The target was the ML1 protein of Symbiodinium, or possibly one domain of it. The binding site spanned a patch of its β-strands, the surrounding loops and the end of a helix, and the binder was a 75-residue minibinder.

Target sequence: MQEPKSKGARKRNASAAGFKKEFKPYHATSVPKDTDLAANATADEPPTTAMLRNIPSKFTQQSLLEEIDAEGFSGLYDFFYLPMDVRNKTNVGYAFVNFLEPDDMARFSRHFEGYRFKNNNSQKIATVSPAHVQGLKRNIQQLSKKAVLHFNKGQYKPVVFRNGERVDFEVMAKELD

Starting binder sequence: SDELFVEVNEGVRDEVLKVIESEKIKKSKKVLMYAVLRSEEDEEFFEKVIKKMEEKGFKLSAKRYGDVVQALFKR

Computed backbone of the complex, before any changes:
């Protein structure tokens, strides 16, 4: 079928397995414009927030951060969020990282695009794109709008830093209120 | 704010359905969902979500990254 970049998210075309259960014509993909999703971001600014994808399911927040830090990014980010499926106790396959400097986000993207995770049996290869929600403040604000009330418990809360020190997410979110 | 963010995955399907019928959705004009679609059951569930949101007047656009769909519902 087509190659979906194509392959699934668009309409026309097919997602990974689109043959059986495609988004039908009323579900045919039209891609949100970056400006619609980035209504929380200003146009033309270089991105600082990355979406890391295709993360092996065994990674926890701690183990993924340990690997990111070991790859040379320790101290360069102030926001990290790895959504967890709390019922299955596995990550959902993507994470968001906000860097203090755009150049570090760009380096992160080049480093992790095509990256094979270490200390893991998975054959998954990571991909990176700019996140649609950009910046520390907007990412915290988006998560405060999260409609499913149960944040990932304790160990699954977003990791946030202020001046190099880890701060509780809810404290930071209240300050932005 | 009239914006909401919803994570959709196997572990929270019931909660997602409750949110769709909630007062928060009634007040919302923009809902962003990140949906993990790894099985036929995930796809069928998300189709149900889409139908319910469209019945409430939302228009869908979506961007797929492998198994992850970023879906924007606006009205």
């Amino acid at each position: 079928m087509q190659e979906p970049k194509s392959k699934g998210a668009r309409k026309r075309n097919a997602s990974a397995a689109g043959f059986k259960k495609e988004f039908k014509p009323y579900h045919a993909t039209s891609v949100p414009k970056d400006t619609d999703l980035a209504a929380n971001a200003t146009a033309d600014e270089p991105p600082t927030t990355a979406m890391l994808r295709n993360i092996p399911s065994k990674f926890t927040q701690q183990s993924l951060l340990e690997e990111i830090d070991a790859e040379g990014f320790s101290g360069l980010y102030d926001f990290f969020y790895l959504p967890m499926d709390v019922r299955n106790k596995t990550n959902v396959g993507y994470a968001f990282v906000n860097f203090l400097e755009p150049d570090d986000m760009a380096r992160f993207s080049r480093h992790f695009e095509g990256y094979r995770f270490k200390n893991n049996n998975s054959q998954k290869i990571a991909t990176v794109s700019p996140a649609h929600v950009q910046g520390l403040k907007r990412n915290i604000q988006q998560l405060s709008k999260k409609a499913v009330l149960h944040f990932n418990k304790g160990q699954y809360k977003p990791v946030v830093f202020r001046n190099g020190e880890r701060v509780d997410f809810e404290v930071m979110a209240k300050e932005l209120d | 704010s009239d914006e909401l963010f919803v994570e959709v995955n196997e572990g929270v399907r019931d909660e997602v359905l409750k949110v769709i019928e909630s007062e928060k959705i009634k007040k919302s004009k923009k809902v962003l969902m990140y949906a993990v679609l790894r099985s036929e059951e995930d796809e069928e569930f998300f189709e149900k979500v889409i139908k319910k949101m469209e019945e409430k007047g939302f228009k869908l656009s979506a961007k797929r990254y492998g198994d992850v769909v970023q879906a924007l519902f606006k009205r």

In the starting model, binder E7 contacted target Y81, P83 and K146, while binder Y34 and V36 lay against target Y94. All structures and binding outcomes were computational estimates, and none was measured. Each candidate was made from the running best and compared with it.

The change K30→S was predicted to be neutral for binding. K30, on the binder's second strand, had only grazed target D36. Serine made no steady contact and the pose shifted, suggesting that the lysine contributed little. The starting design remained the running best.

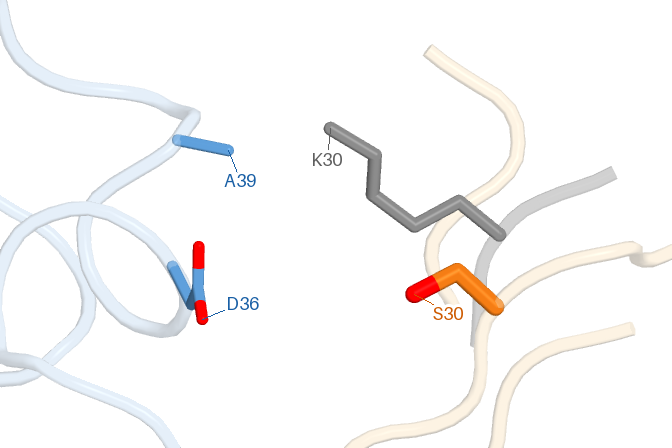
K30→S near target D36 and A39, with the old side chain in gray, the new one in orange and target residues in blue. Throughout, dashed lines are the polar contacts of just the one model drawn; only those that persist from model to model count as bonds in the text.

The K30→Y variant was predicted to engage the target less strongly than the running best. No reliable pose was obtained, and the change was dropped. Since serine was tolerated, the bulky ring was a likelier cause than the loss of lysine.

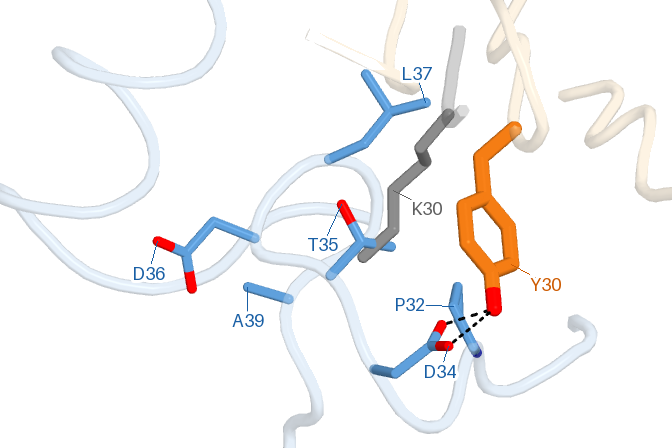
K30→Y near target P32, D34, T35, D36 and L37.

The computed effect of E3→S, E47→F and Q70→V together was an improvement. Binder positions 3 and 47 had scarcely reached the target. In a shifted pose, S3 on the first strand hydrogen-bonded to target K145, and F47 on the third helix packed against target P25. On the fourth strand, V70 gave up the glutamine's hydrogen bond to target H132 but still packed on it and on target L37, which binder L72 no longer contacted. The contributions could not be separated, and all three changes were carried forward.

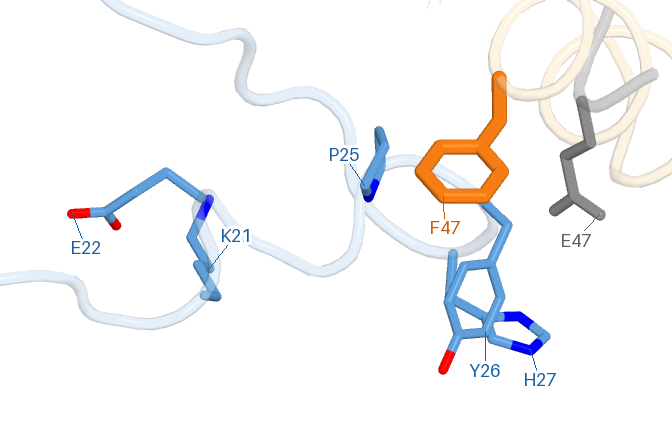
E47→F near target K21, E22, P25, Y26 and H27.

For predicted binding, S3→N, E7→K and K63→H were strongly detrimental. The candidate had no dependable pose and was discarded. Binder S3 had bonded to target K145, and binder K63 had rested against target D34. Binder E7, on the first strand, had formed a hydrogen bond to target Y81 and a salt bridge with target K146. Reversing its charge plausibly introduced repulsion, although that change was not isolated.

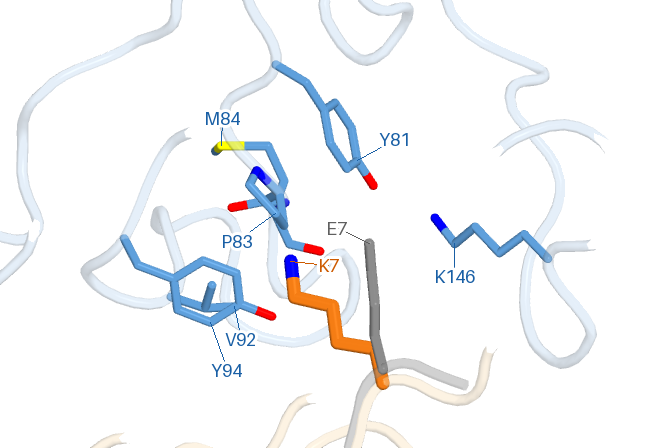
E7→K overlaid on the earlier pose, near target Y81, P83, Y94 and K146.

N9→Y was predicted to strengthen binding. This position, in the loop after the binder's first strand, already packed on target D85 and V92. Tyrosine kept those contacts and added a hydrogen bond to the backbone of target M84, probably helped by its longer reach and broad ring. The candidate became the running best.

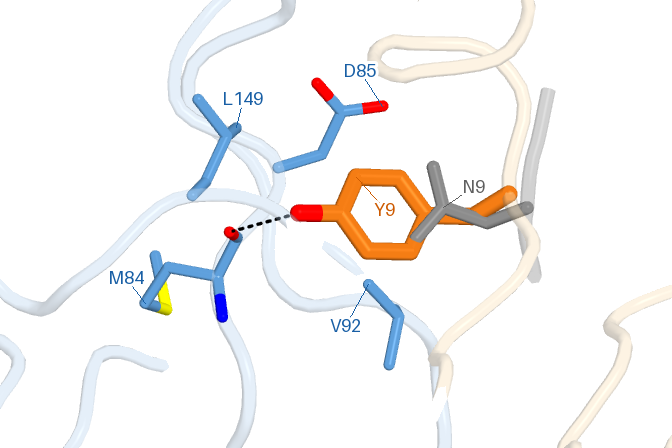
N9→Y near target M84, D85, V92 and L149.

The A62→L variant was modelled as engaging the target more strongly than the running best. On the binder's third strand, alanine had only skimmed target S30, V31, P32 and L37. Leucine packed on target P32 and D34, and its backbone hydrogen-bonded to target T35. As the pose shifted, binder F47, I50 and S61 gained contacts with target S30, V31 and L37, respectively. The larger nonpolar side chain appeared to seat this target loop more closely, and it was retained.

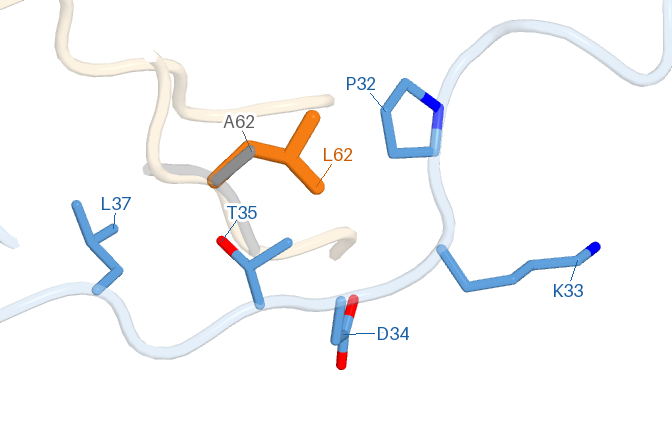
A62→L near target P32, K33, D34, T35 and L37, with the old binder overlaid on the new pose.

The effect of S1→E, E10→N and G11→H was a reduction in predicted binding. Binder position 1 stayed at the fringe of target K145, and position 10 lost its faint contact with target D85 and N88. In the same binder loop, G11 had bonded to target D85 through its backbone, whereas H11 hydrogen-bonded to target D85 and N88 and packed on D85 and R87. These added contacts did not explain the decline, and the changes were dropped.

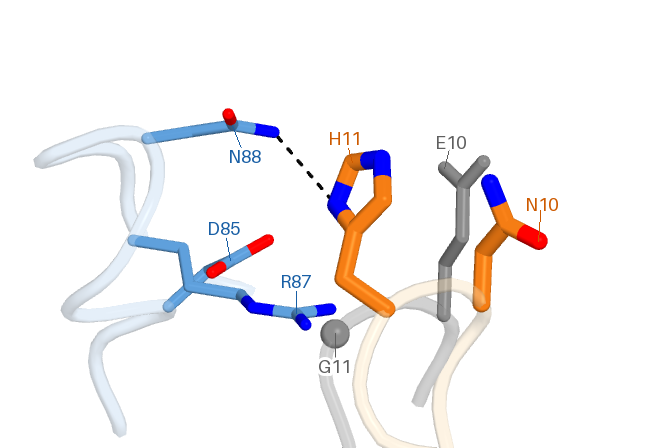
G11→H and E10→N near target D85, R87 and N88.

E7→Q alone was strongly detrimental to computed binding. No credible pose emerged, and glutamate was kept. Glutamine is similar in size and can still hydrogen-bond, but it cannot form the salt bridge with target K146. The result therefore pointed to the negative charge as the important feature.

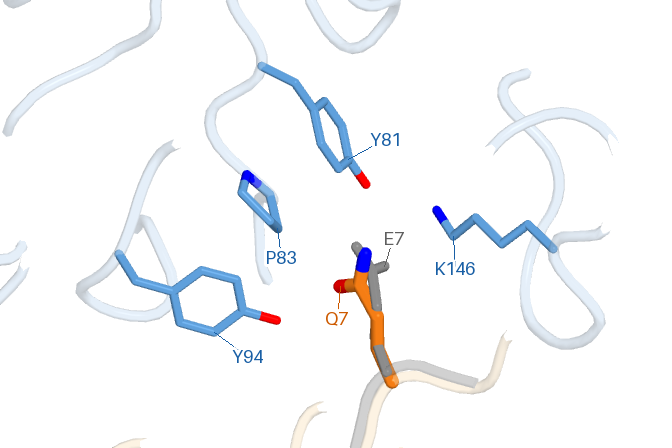
E7→Q overlaid on the earlier pose, near target Y81, P83, Y94 and K146.

Together, Y9→W, V16→S and L60→S were predicted to weaken binding greatly. The candidate could not be placed reliably and was set aside. Tryptophan replaced the binder tyrosine that bonded to target M84, while serines replaced nonpolar residues that had brushed target V148 (V16) and packed on target P32 (L60). Crowding, lost packing or a less stable binder fold could each have contributed.

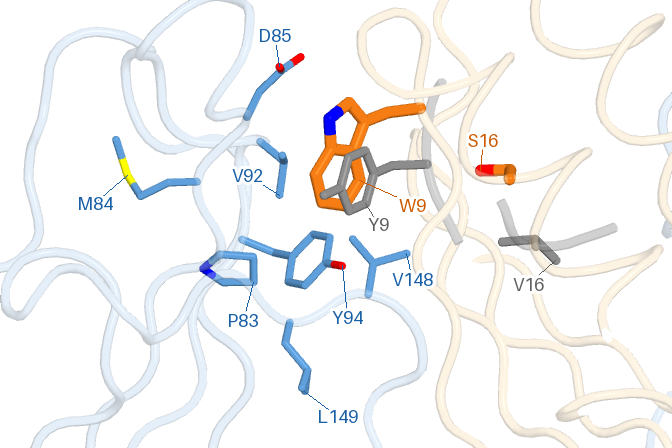
Y9→W and V16→S near target P83, M84, D85, V92, V148 and L149.

The variant carrying E15→D, V19→R and G66→A was expected to engage the target far less strongly than the running best. On the binder's first helix, D15 traded packing on target V148 for a salt bridge with target R87, and R19 kept target V148 but lost A147. Position 66 remained marginal to target R53. The pose shifted, separating binder G11, V12 and I50 from target D85, L149 and V31, respectively. Arginine may have suited this nonpolar patch poorly, and none of the changes was kept.

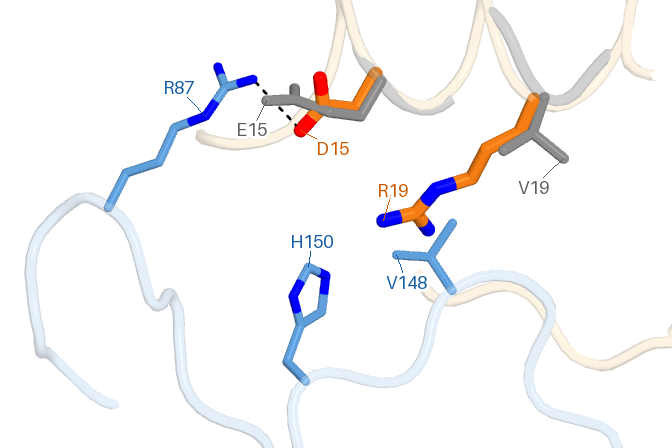
V19→R and E15→D near target R87, V148 and H150, with the old binder overlaid on the new pose.

The modelled effect of F5→L, Y9→R and R38→W was a large reduction in binding. No trustworthy pose was found, and the candidate was discarded. Binder F5 had packed on target Q142, L143 and K146, binder Y9 on target D85 and V92, and binder R38 had bonded to the backbone of target V92. Losing aromatic surface or adding bulk at position 38 may have disrupted the fit.

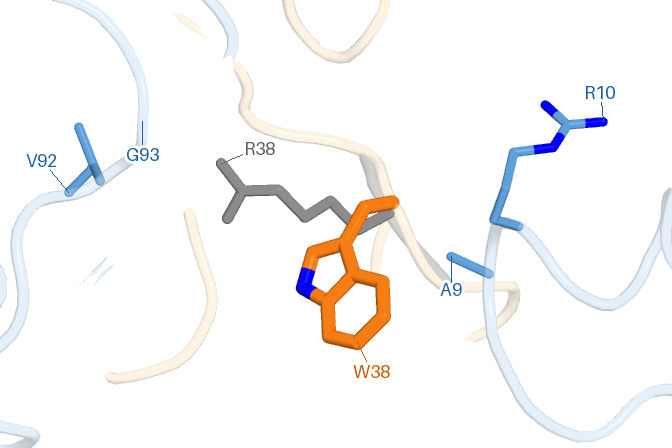
R38→W overlaid on the earlier pose, near target A9, R10, V92 and G93.

For predicted binding, F5→Y, G11→S and L72→V were beneficial. Binder Y5 preserved the phenylalanine's packing and its backbone hydrogen bonds with target K145 and A147. Binder S11 bonded to target D85 and also reached R87, while binder V72 added target H132 to its packing on L37. Binder Y9 lost its bond to target M84, so that bond did not appear essential. No single change could be credited, and the set became the running best.

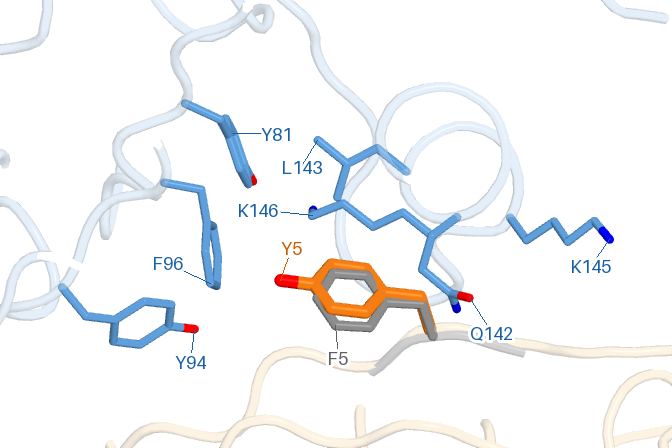
F5→Y near target Y81, Y94, F96, Q142, L143 and K146.

F47→Y was computed to be neutral for binding. The binder's ring moved from target T29, S30 and V31 to A28, T29 and S30, and it hydrogen-bonded to the backbone of A28. Binder E43 also gained a bond to the backbone of target V31. The new bonds may merely have replaced bonds to water, and phenylalanine was kept.

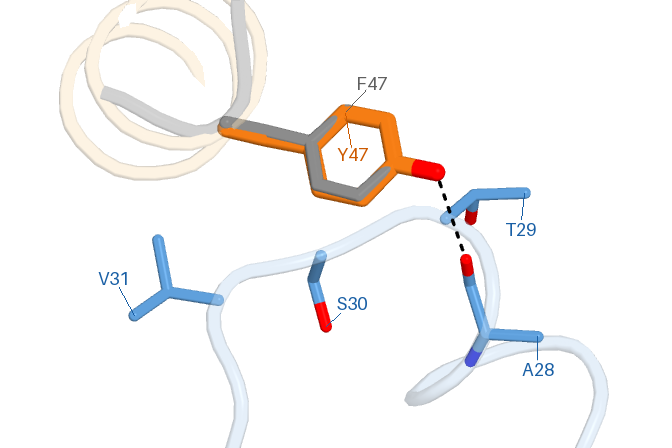
F47→Y near target A28, T29, S30 and V31.

The variant with E7→Y, K30→R and E40→R was predicted to engage the target far less strongly than the running best. Binder Y7 still packed on target Y81 and P83 and reached Q142, L143, V148 and H150, but the salt bridge with target K146 was gone. The backbone pairing of binder Y5 slipped from target K145 and A147 to K146 and V148, and both arginines made only glancing contact. The result was consistent with a need for negative charge at position 7, and the changes were dropped.

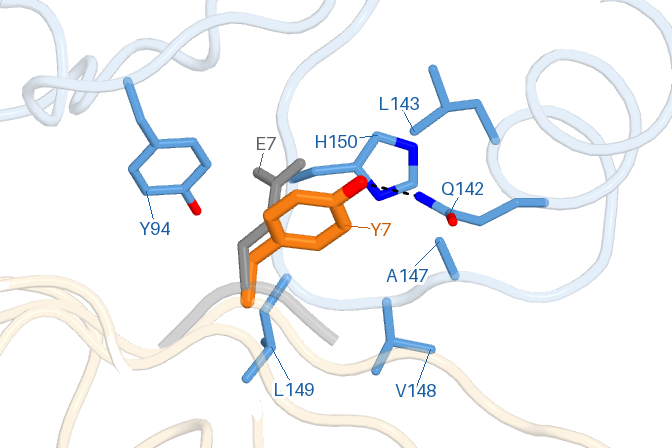
E7→Y near target Y94, Q142, L143, V148 and H150.

The computed effect of E15→A on binding was neutral. In the running best, binder E15 formed a salt bridge with target R87, whereas alanine only grazed target V148. This bridge appeared dispensable, perhaps because it was exposed to solvent. The running best was unchanged.

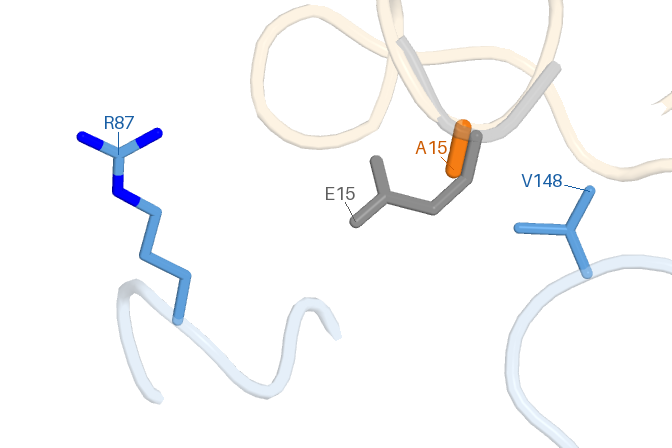
E15→A near target R87 and V148.

For modelled binding, Y9→M, Y34→Q and E40→L were strongly detrimental. Binder M9 kept the packing on target D85 and V92, and binder L40 gained contact with target P25. On the binder's second strand, Y34 had covered target M51, Y94 and F96, but glutamine retained only F96. The pose shifted, and binder L62 gained target V31 while binder L37 and F46 lost it and binder V12 lost target L149. Removing the ring from a nonpolar patch was a plausible, though not isolated, cause. The changes were not kept.

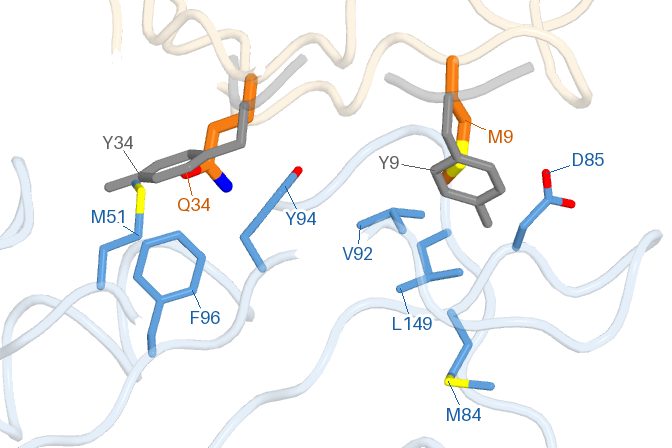
Y9→M and Y34→Q near target M51, D85, V92, Y94 and F96.

The best design overall carried E3→S, F5→Y, N9→Y, G11→S, E47→F, A62→L, Q70→V and L72→V. It was predicted to bind far better than the starting design, with a confidently modelled interface.

Final binder sequence: SDSLYVEVYESVRDEVLKVIESEKIKKSKKVLMYAVLRSEEDEEFFFKVIKKMEEKGFKLSLKRYGDVVVAVFKR

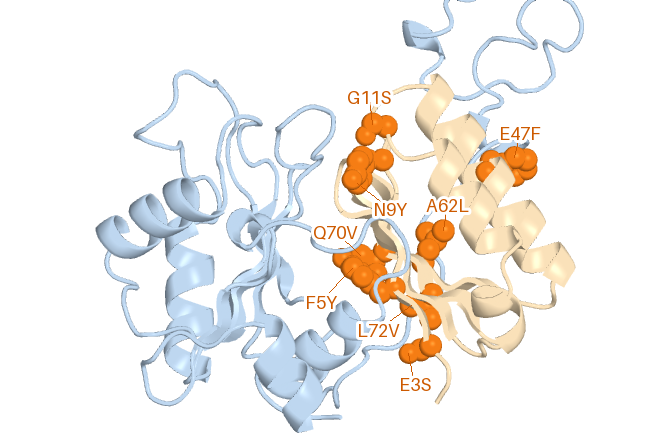
The final complex, with the target in pale blue, the binder in pale orange and side chains that differ from the start as orange spheres.

The predictions most clearly favored three binder features: glutamate at position 7 beside target Y81 and K146, tyrosine at 9 against target D85 and V92, and leucine at 62 against the target loop around P32. Either phenylalanine or tyrosine suited position 47. Less direct evidence favored aromatic rings at 5, by target Q142 and L143, and at 34, over target M51, Y94 and F96. It also favored serines at 3 and 11 for hydrogen bonding, and valines at 19, by target A147 and V148, and at 70 and 72, by target L37 and H132. The predictions disfavored removing the charge at 7, placing tyrosine at 30 and, more tentatively, putting polar side chains on the nonpolar patches. Extra polar contacts at 15 and 47 brought no predicted gain.